# Reshaping a minibinder against a halobacterial dodecin

The binder covers a patch of its target, a dodecin domain-containing protein from Halobacteria, where a helix runs beside the edge of a β-sheet. Nonpolar side chains line the groove between them, with glutamates along the helix and exposed backbone along the strand. The 86-residue binder meets this surface mainly through its third helix.

Target sequence: MTVHKEVTITATSPESWEEAALSAVERTESSVEHIQWAVVQDQSIQLGSPEEPQFRTKVKIGFEVEE

Starting binder: SALDELKALYQKILRVVKGHKEAEEQLKLFFKKVFKYAKKNIDSPEAMKKAHMALVTFKLNYRIYERNGGKRPMIVNFEGEIFIVN

Computed backbone of the complex, before any changes:
Amino acid sequence: MTVHKEVTITATSPESWEEAALSAVERTESSVEHIQWAVVQDQSIQLGSPEEPQFRTKVKIGFEVEE
Amino acid sequence: SALDELKALYQKILRVVKGHKEAEEQLKLFFKKVFKYAKKNIDSPEAMKKAHMALVTFKLNYRIYERNGGKRPMIVNFEGEIFIVN
Repeated sequence: MTVHKEVTITATSPESWEEAALSAVERTESSVEHIQWAVVQDQSIQLGSPEEPQFRTKVKIGFEVEE
Repeated sequence: SALDELKALYQKILRVVKGHKEAEEQLKLFFKKVFKYAKKNIDSPEAMKKAHMALVTFKLNYRIYERNGGKRPMIVNFEGEIFIVN
């Protein structure tokens, strides 16, 4: 039986929601080694900072907890 | 249009999975279901958003699968149907 942990990460991209999603996963890979799934939970637009609108993607990422 | 955007994203993902026959087959089946859902709910911005998010989710899980060398099956679901790449 395997236990997993999930984290929710939000990232932005000036290019697209899929690029923002990829950035969220890649950033998480720098902190955890055994990412096993990802689910896009929301796609939105971030305004105000930076001035240009940004694609904003919220991703729930699952990884294995070592015992 | 929103449908054209879904088709364009599908084509990008198809190029990403090209060369992996099972992933291509599952992607095509997955898109068929997502696109049918999107067409049925064409007047719902939330449904179009859900369809788009489903395709991005497929792409992310394929990248995870690819980086793990295919050691674990990739599993995604949409509207009660499960899609698996071994």

None of these binders has been made or tested; all structures and binding effects are computed. Each step edits the best design so far and is compared with it.

## Step 1: Thr57→Met

Thr57→Met makes predicted binding much weaker. In the third helix, the binder's Thr57 hydrogen-bonds to the backbone of target Val40. With methionine, the binder cannot be placed reliably, perhaps because the hydroxyl is gone and the longer side chain crowds the strand. Thr57 stays.

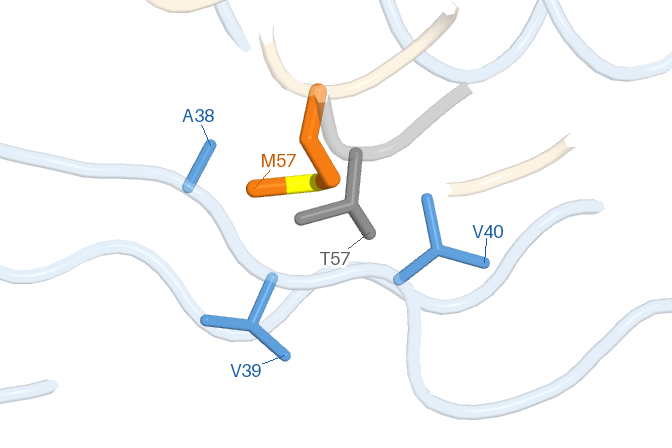
Thr57→Met, with the old side chain in gray, the new one in orange and target Ala38, Val39 and Val40 in blue. In every panel, a dashed line is a polar contact in that particular model; a bond that most other predictions lack is treated as absent in the text.

## Step 2: Arg63→His

The Arg63→His variant is predicted to bind more tightly and becomes the best design so far. Arginine lies against Leu22 on the target's helix and forms a salt bridge with target Glu26. Histidine keeps only the Leu22 contact. Its compact ring may settle there more easily than a long, flexible chain, outweighing the lost charge pair.

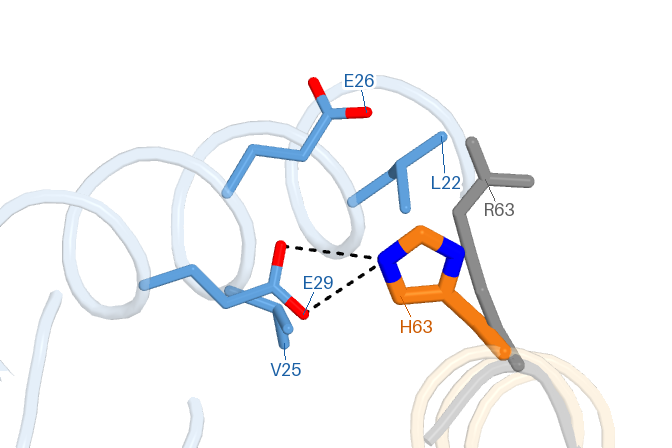
Arg63→His beside target Leu22, Val25, Glu26 and Glu29.

## Step 3: Leu60→Val

Leu60→Val leaves predicted affinity about the same. Leucine reaches into the groove, touching target Ala21 and Val25 on the helix and Ala38 and Val59 on the sheet. The shorter valine retains only the helix contacts. A smaller aliphatic group seems tolerated but offers no gain, so leucine remains.

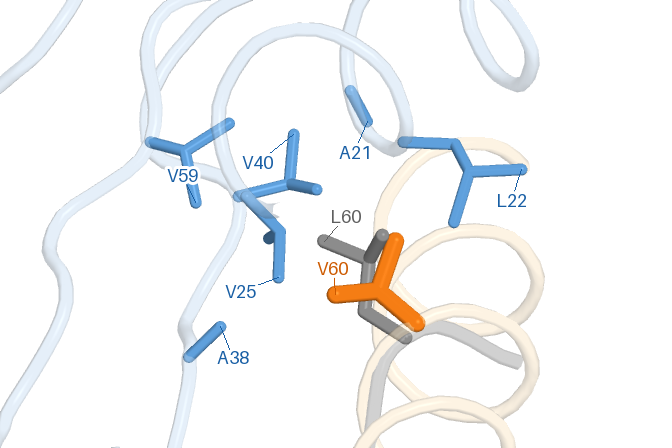
Leu60→Val among target Ala21, Val25, Ala38 and Val59.

## Step 4: Lys49→Arg

With Lys49→Arg, predicted affinity is lower. Lysine forms a salt bridge with target Asp42 and a hydrogen bond to the backbone of target Gln43. Arginine still touches Gln43 but loses those polar links, although elsewhere binder Arg72 gains a hydrogen bond to target Gln36. The geometry of the charged group appears to matter, and Lys49 is kept.

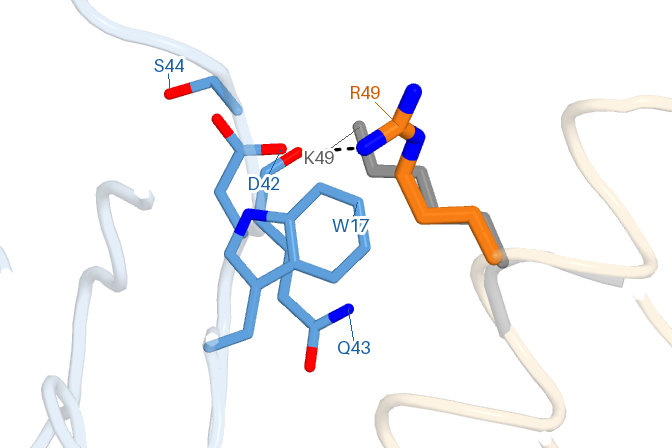
Lys49→Arg near target Trp17, Asp42 and Gln43.

## Step 5: His63→Asn

His63→Asn is expected to give a much weaker binder. Both side chains touch target Leu22, so the contacts alone do not explain the drop. Possibly the small amide covers the leucine less well than a ring does. Histidine stays.

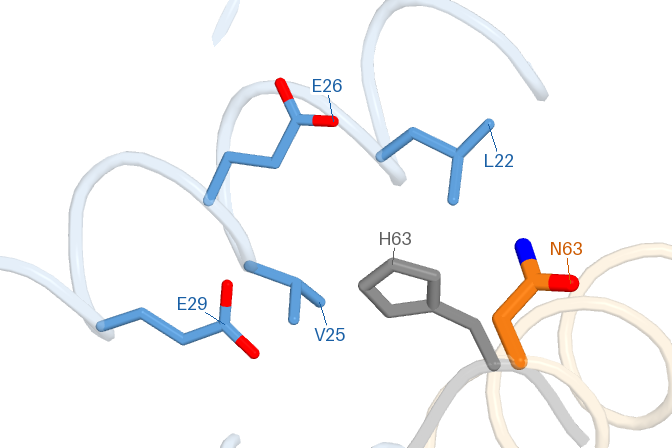
His63→Asn beside target Leu22, Val25, Glu26 and Glu29.

## Step 6: Leu9→Asn

Leu9→Asn is predicted to destabilize the complex greatly and is dropped. Leu9, in the binder's first helix, rests against target Glu18, while the variant has no dependable bound arrangement. Asparagine is polar and poorly suited to helices, so it may disturb the binder's own fold as well as this contact.

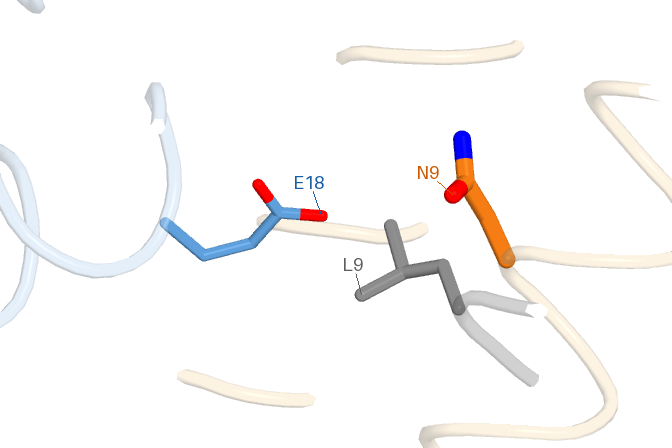
Leu9→Asn next to target Glu18.

## Step 7: Leu60→Tyr

Predicted binding is far weaker with Leu60→Tyr. Leucine fits among target Ala21, Val25, Ala38 and Val59, whereas tyrosine leaves the binder's placement uncertain. This nonpolar pocket probably lacks both room for the ring and a partner for its hydroxyl. Leu60 is retained.

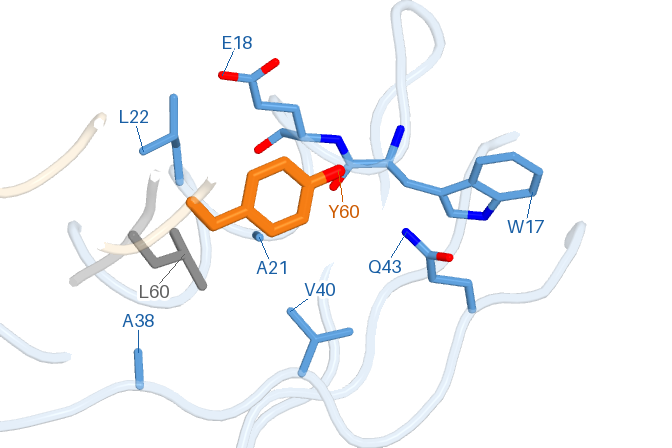
Leu60→Tyr with target Ala21, Leu22, Ala38 and Val40.

## Step 8: Arg67→Lys

Arg67→Lys is predicted to stabilize the complex and is carried forward. Toward the end of the third helix, arginine forms a salt bridge with target Glu29. Lysine preserves the bridge and also lies against that glutamate, suggesting that its slimmer chain fits more closely.

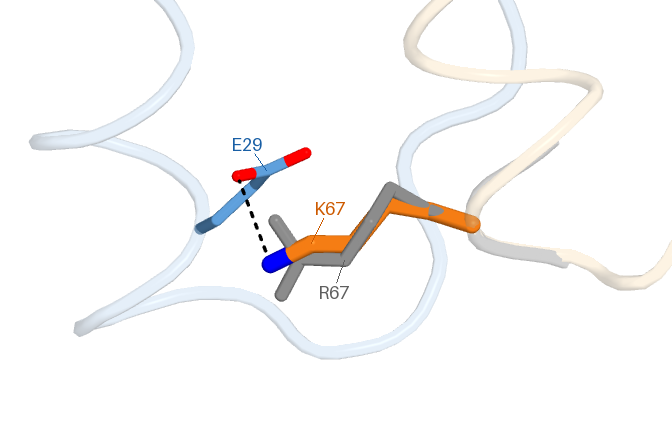
Arg67→Lys next to target Glu29.

## Step 9: Met53→Gln + Leu60→His

The Met53→Gln + Leu60→His variant is predicted to bind far more weakly, and neither edit is kept. The binder's Met53 lies along the target strand from Val40 to Gln43, and its Leu60 fills the groove. No trustworthy model of the new complex emerges. Both edits make nonpolar contacts more polar, a plausible cause, but their effects cannot be separated.

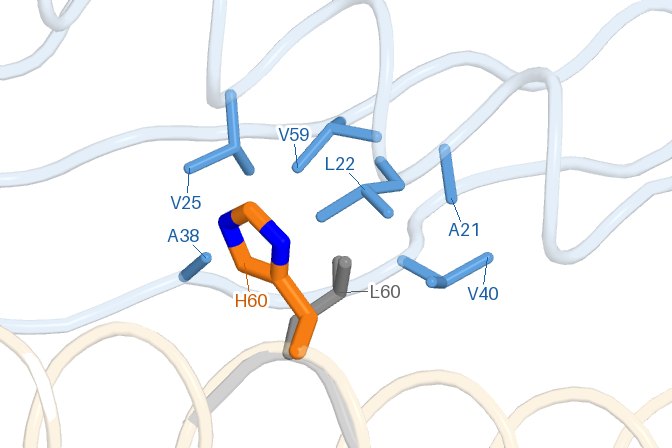
Leu60→His, with the variant laid onto the earlier design's pose, among target Ala21, Leu22, Val25, Ala38 and Val59.

## Step 10: Leu60→Phe

Predicted affinity is much lower with Leu60→Phe, so leucine stays. Leucine contacts both walls of the groove, but the phenylalanine variant finds no convincing position on the target. Since phenylalanine lacks tyrosine's hydroxyl and fares similarly, ring size or shape is the likelier problem for both.

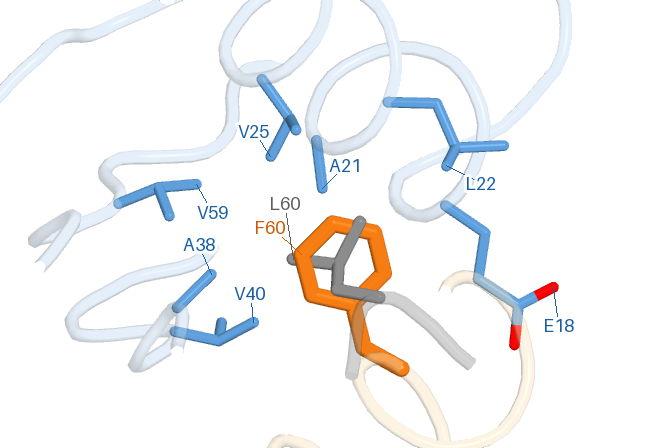
Leu60→Phe among target Ala21, Leu22, Val25, Ala38 and Val59.

## Step 11: Ile64→Leu

Ile64→Leu is expected to make a far weaker binder and is set aside. From the third helix, isoleucine touches target Ile35, Gln36 and Trp37. Leucine loses Gln36, and the binder's distant Leu9 loses its contact with target Glu18. Because the two side chains are isomers, branching probably matters, perhaps by setting how the whole binder sits.

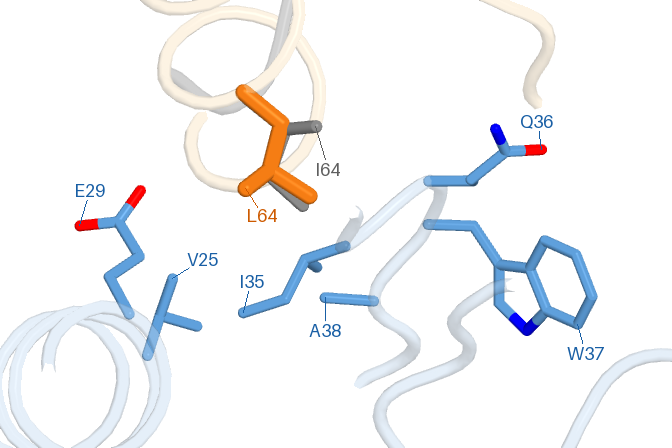
Ile64→Leu near target Val25, Ile35, Gln36 and Trp37.

## Step 12: Thr57→Tyr

With Thr57→Tyr, the design is predicted to bind much more weakly. Tyrosine leans on target Val39 but gives up threonine's hydrogen bond to the Val40 backbone. Together with the methionine result, this suggests that the strand edge needs a short side chain with a hydroxyl close to the helix. Thr57 remains.

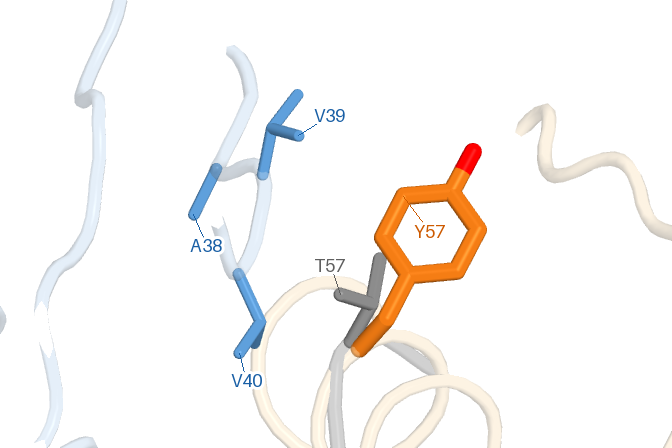
Thr57→Tyr beside target Ala38, Val39 and Val40.

## Step 13: Val56→Met + Ile64→Trp

Val56→Met + Ile64→Trp is predicted to destabilize the complex severely, and the pair is discarded. The binder's Val56 sits between target Glu18 and Val40, while its Ile64 meets target Ile35 through Trp37. The variant's contacts are too uncertain to read. Added bulk may hold the helix off the target, though either edit could be responsible.

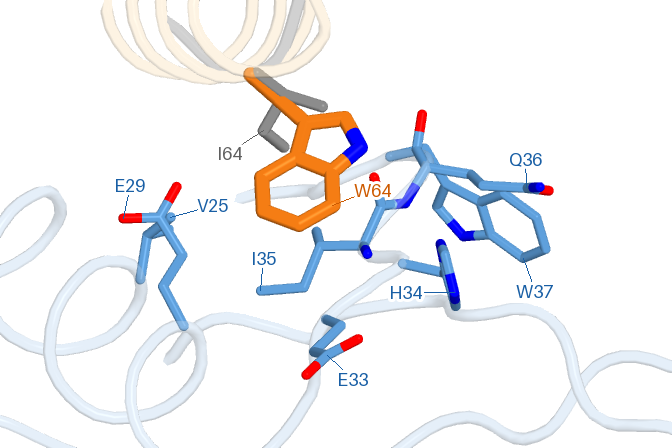
Ile64→Trp, with the variant laid onto the earlier design's pose, near target Val25, Glu29, Ile35, Gln36 and Trp37.

## Step 14: Arg72→Val + Ile82→Thr

Predicted binding is stronger with Arg72→Val + Ile82→Thr, and both edits are carried forward. Arg72, in a binder loop, touches target Gln36 and forms a salt bridge with target Glu64; valine makes no lasting contact. Position 82, in the binder's second strand, has no consistent target contact before or after. Binder Lys67 also loses its bridge to target Glu29, so the contacts do not account for the gain.

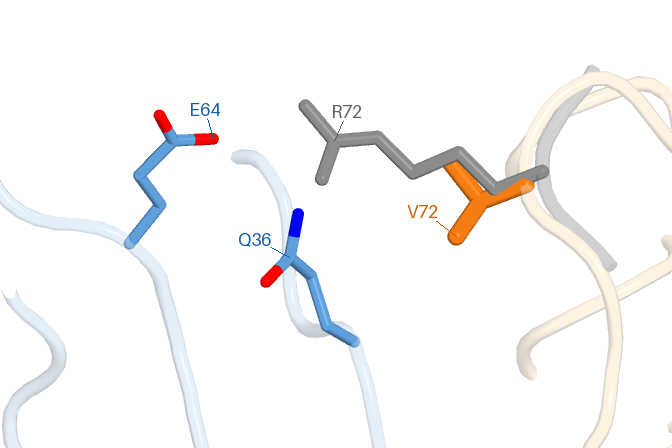
Arg72→Val with target Gln36 and Glu64.

## Step 15: Val56→Thr

Val56→Thr lowers predicted affinity. Threonine, similar in shape to valine, keeps the contacts with target Glu18 and Val40, and binder Lys67 regains its salt bridge with target Glu29. The likely cost is taking a hydroxyl away from water where a methyl group used to sit. Val56 stays.

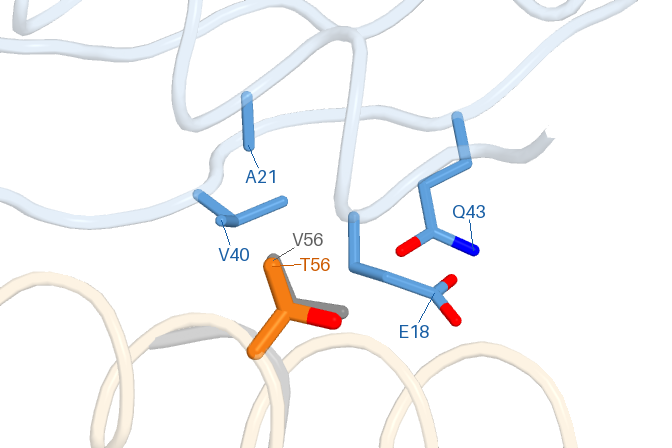
Val56→Thr among target Glu18, Ala21, Val40 and Gln43.

## Step 16: Val72→Arg

Val72→Arg leaves predicted binding essentially unchanged, so valine is kept. The restored arginine touches target Gln36, which valine does not, without evident benefit. This points to Ile82→Thr as the likelier source of the gain in step 14, possibly through an effect within the binder.

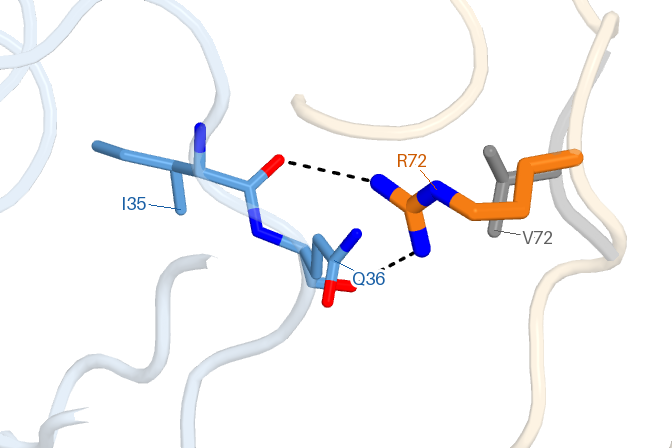
Val72→Arg near target Ile35 and Gln36.

## Step 17: Lys59→Leu

Predicted affinity is higher with Lys59→Leu, which joins the best design so far. From the third helix, lysine only grazes target Glu18 and Glu19. Leucine settles against target Glu18 and Leu22, and binder Lys67 again pairs with target Glu29. Close nonpolar contact seems worth more here than a loosely placed positive charge.

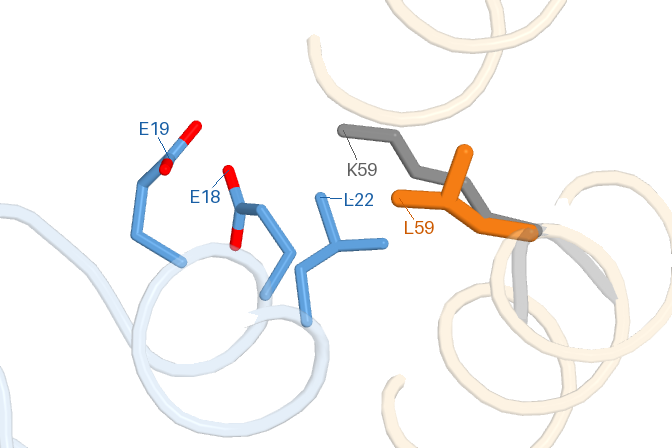
Lys59→Leu beside target Glu18, Glu19 and Leu22.

## Step 18: His52→Gln

The His52→Gln variant is predicted to bind about as tightly as before. Both side chains reach from the third helix to target Trp17. Glutamine loses the hydrogen bond to target Gln43, while binder Lys12 gains close contact with target Glu18. The bond may matter little, or the changes may offset each other. His52 remains.

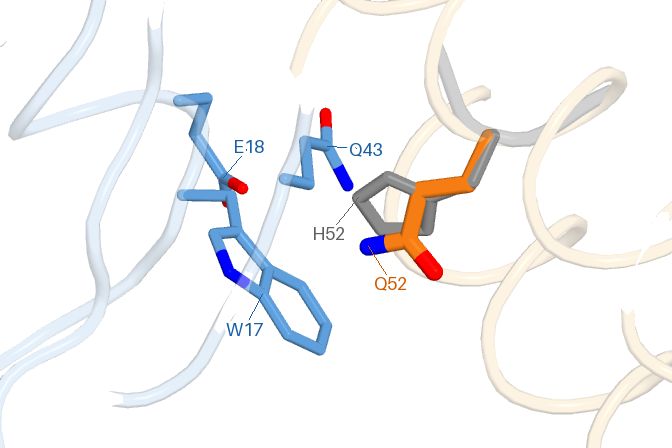
His52→Gln with target Trp17, Glu18 and Gln43.

## What this target wants from a binder

The best design overall comes from step 17 and carries Lys59→Leu + Arg63→His + Arg67→Lys + Arg72→Val + Ile82→Thr. It is predicted to bind far more tightly than the starting design, and its interface is modelled with confidence.

Final binder: SALDELKALYQKILRVVKGHKEAEEQLKLFFKKVFKYAKKNIDSPEAMKKAHMALVTFLLNYHIYEKNGGKVPMIVNFEGETFIVN

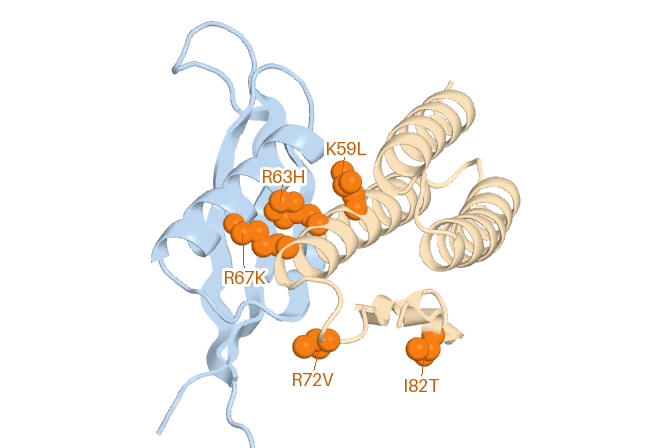
The final complex, with the target in pale blue, the binder in pale orange and side chains that differ from the start as orange spheres.

The predictions favor a helix that lays closely fitting aliphatic side chains along the groove. Binder position 60 takes leucine or valine, but not tyrosine or phenylalanine. Position 56 prefers valine to the polar threonine, position 64 prefers isoleucine to leucine, and leucine at 59 extends the nonpolar face over target Leu22. Met53, edited only as part of a pair, covers the target strand, and Leu9 supports the interface from the first helix.

Around this core, the predictions favor precisely placed polar groups. Binder Thr57 hydrogen-bonds to the strand's backbone, as does the unedited Asn61. Lysine is preferred to arginine at 49 and 67, opposite target Asp42 and Glu29, and histidine is the best of the residues tried at 63. Positions 52 and 72 appear more forgiving.

The predictions argue against bulky side chains in the groove or at position 57, and against polar replacements for nonpolar contacts. They also caution against judging a design by its salt bridges alone, since some favored variants give them up.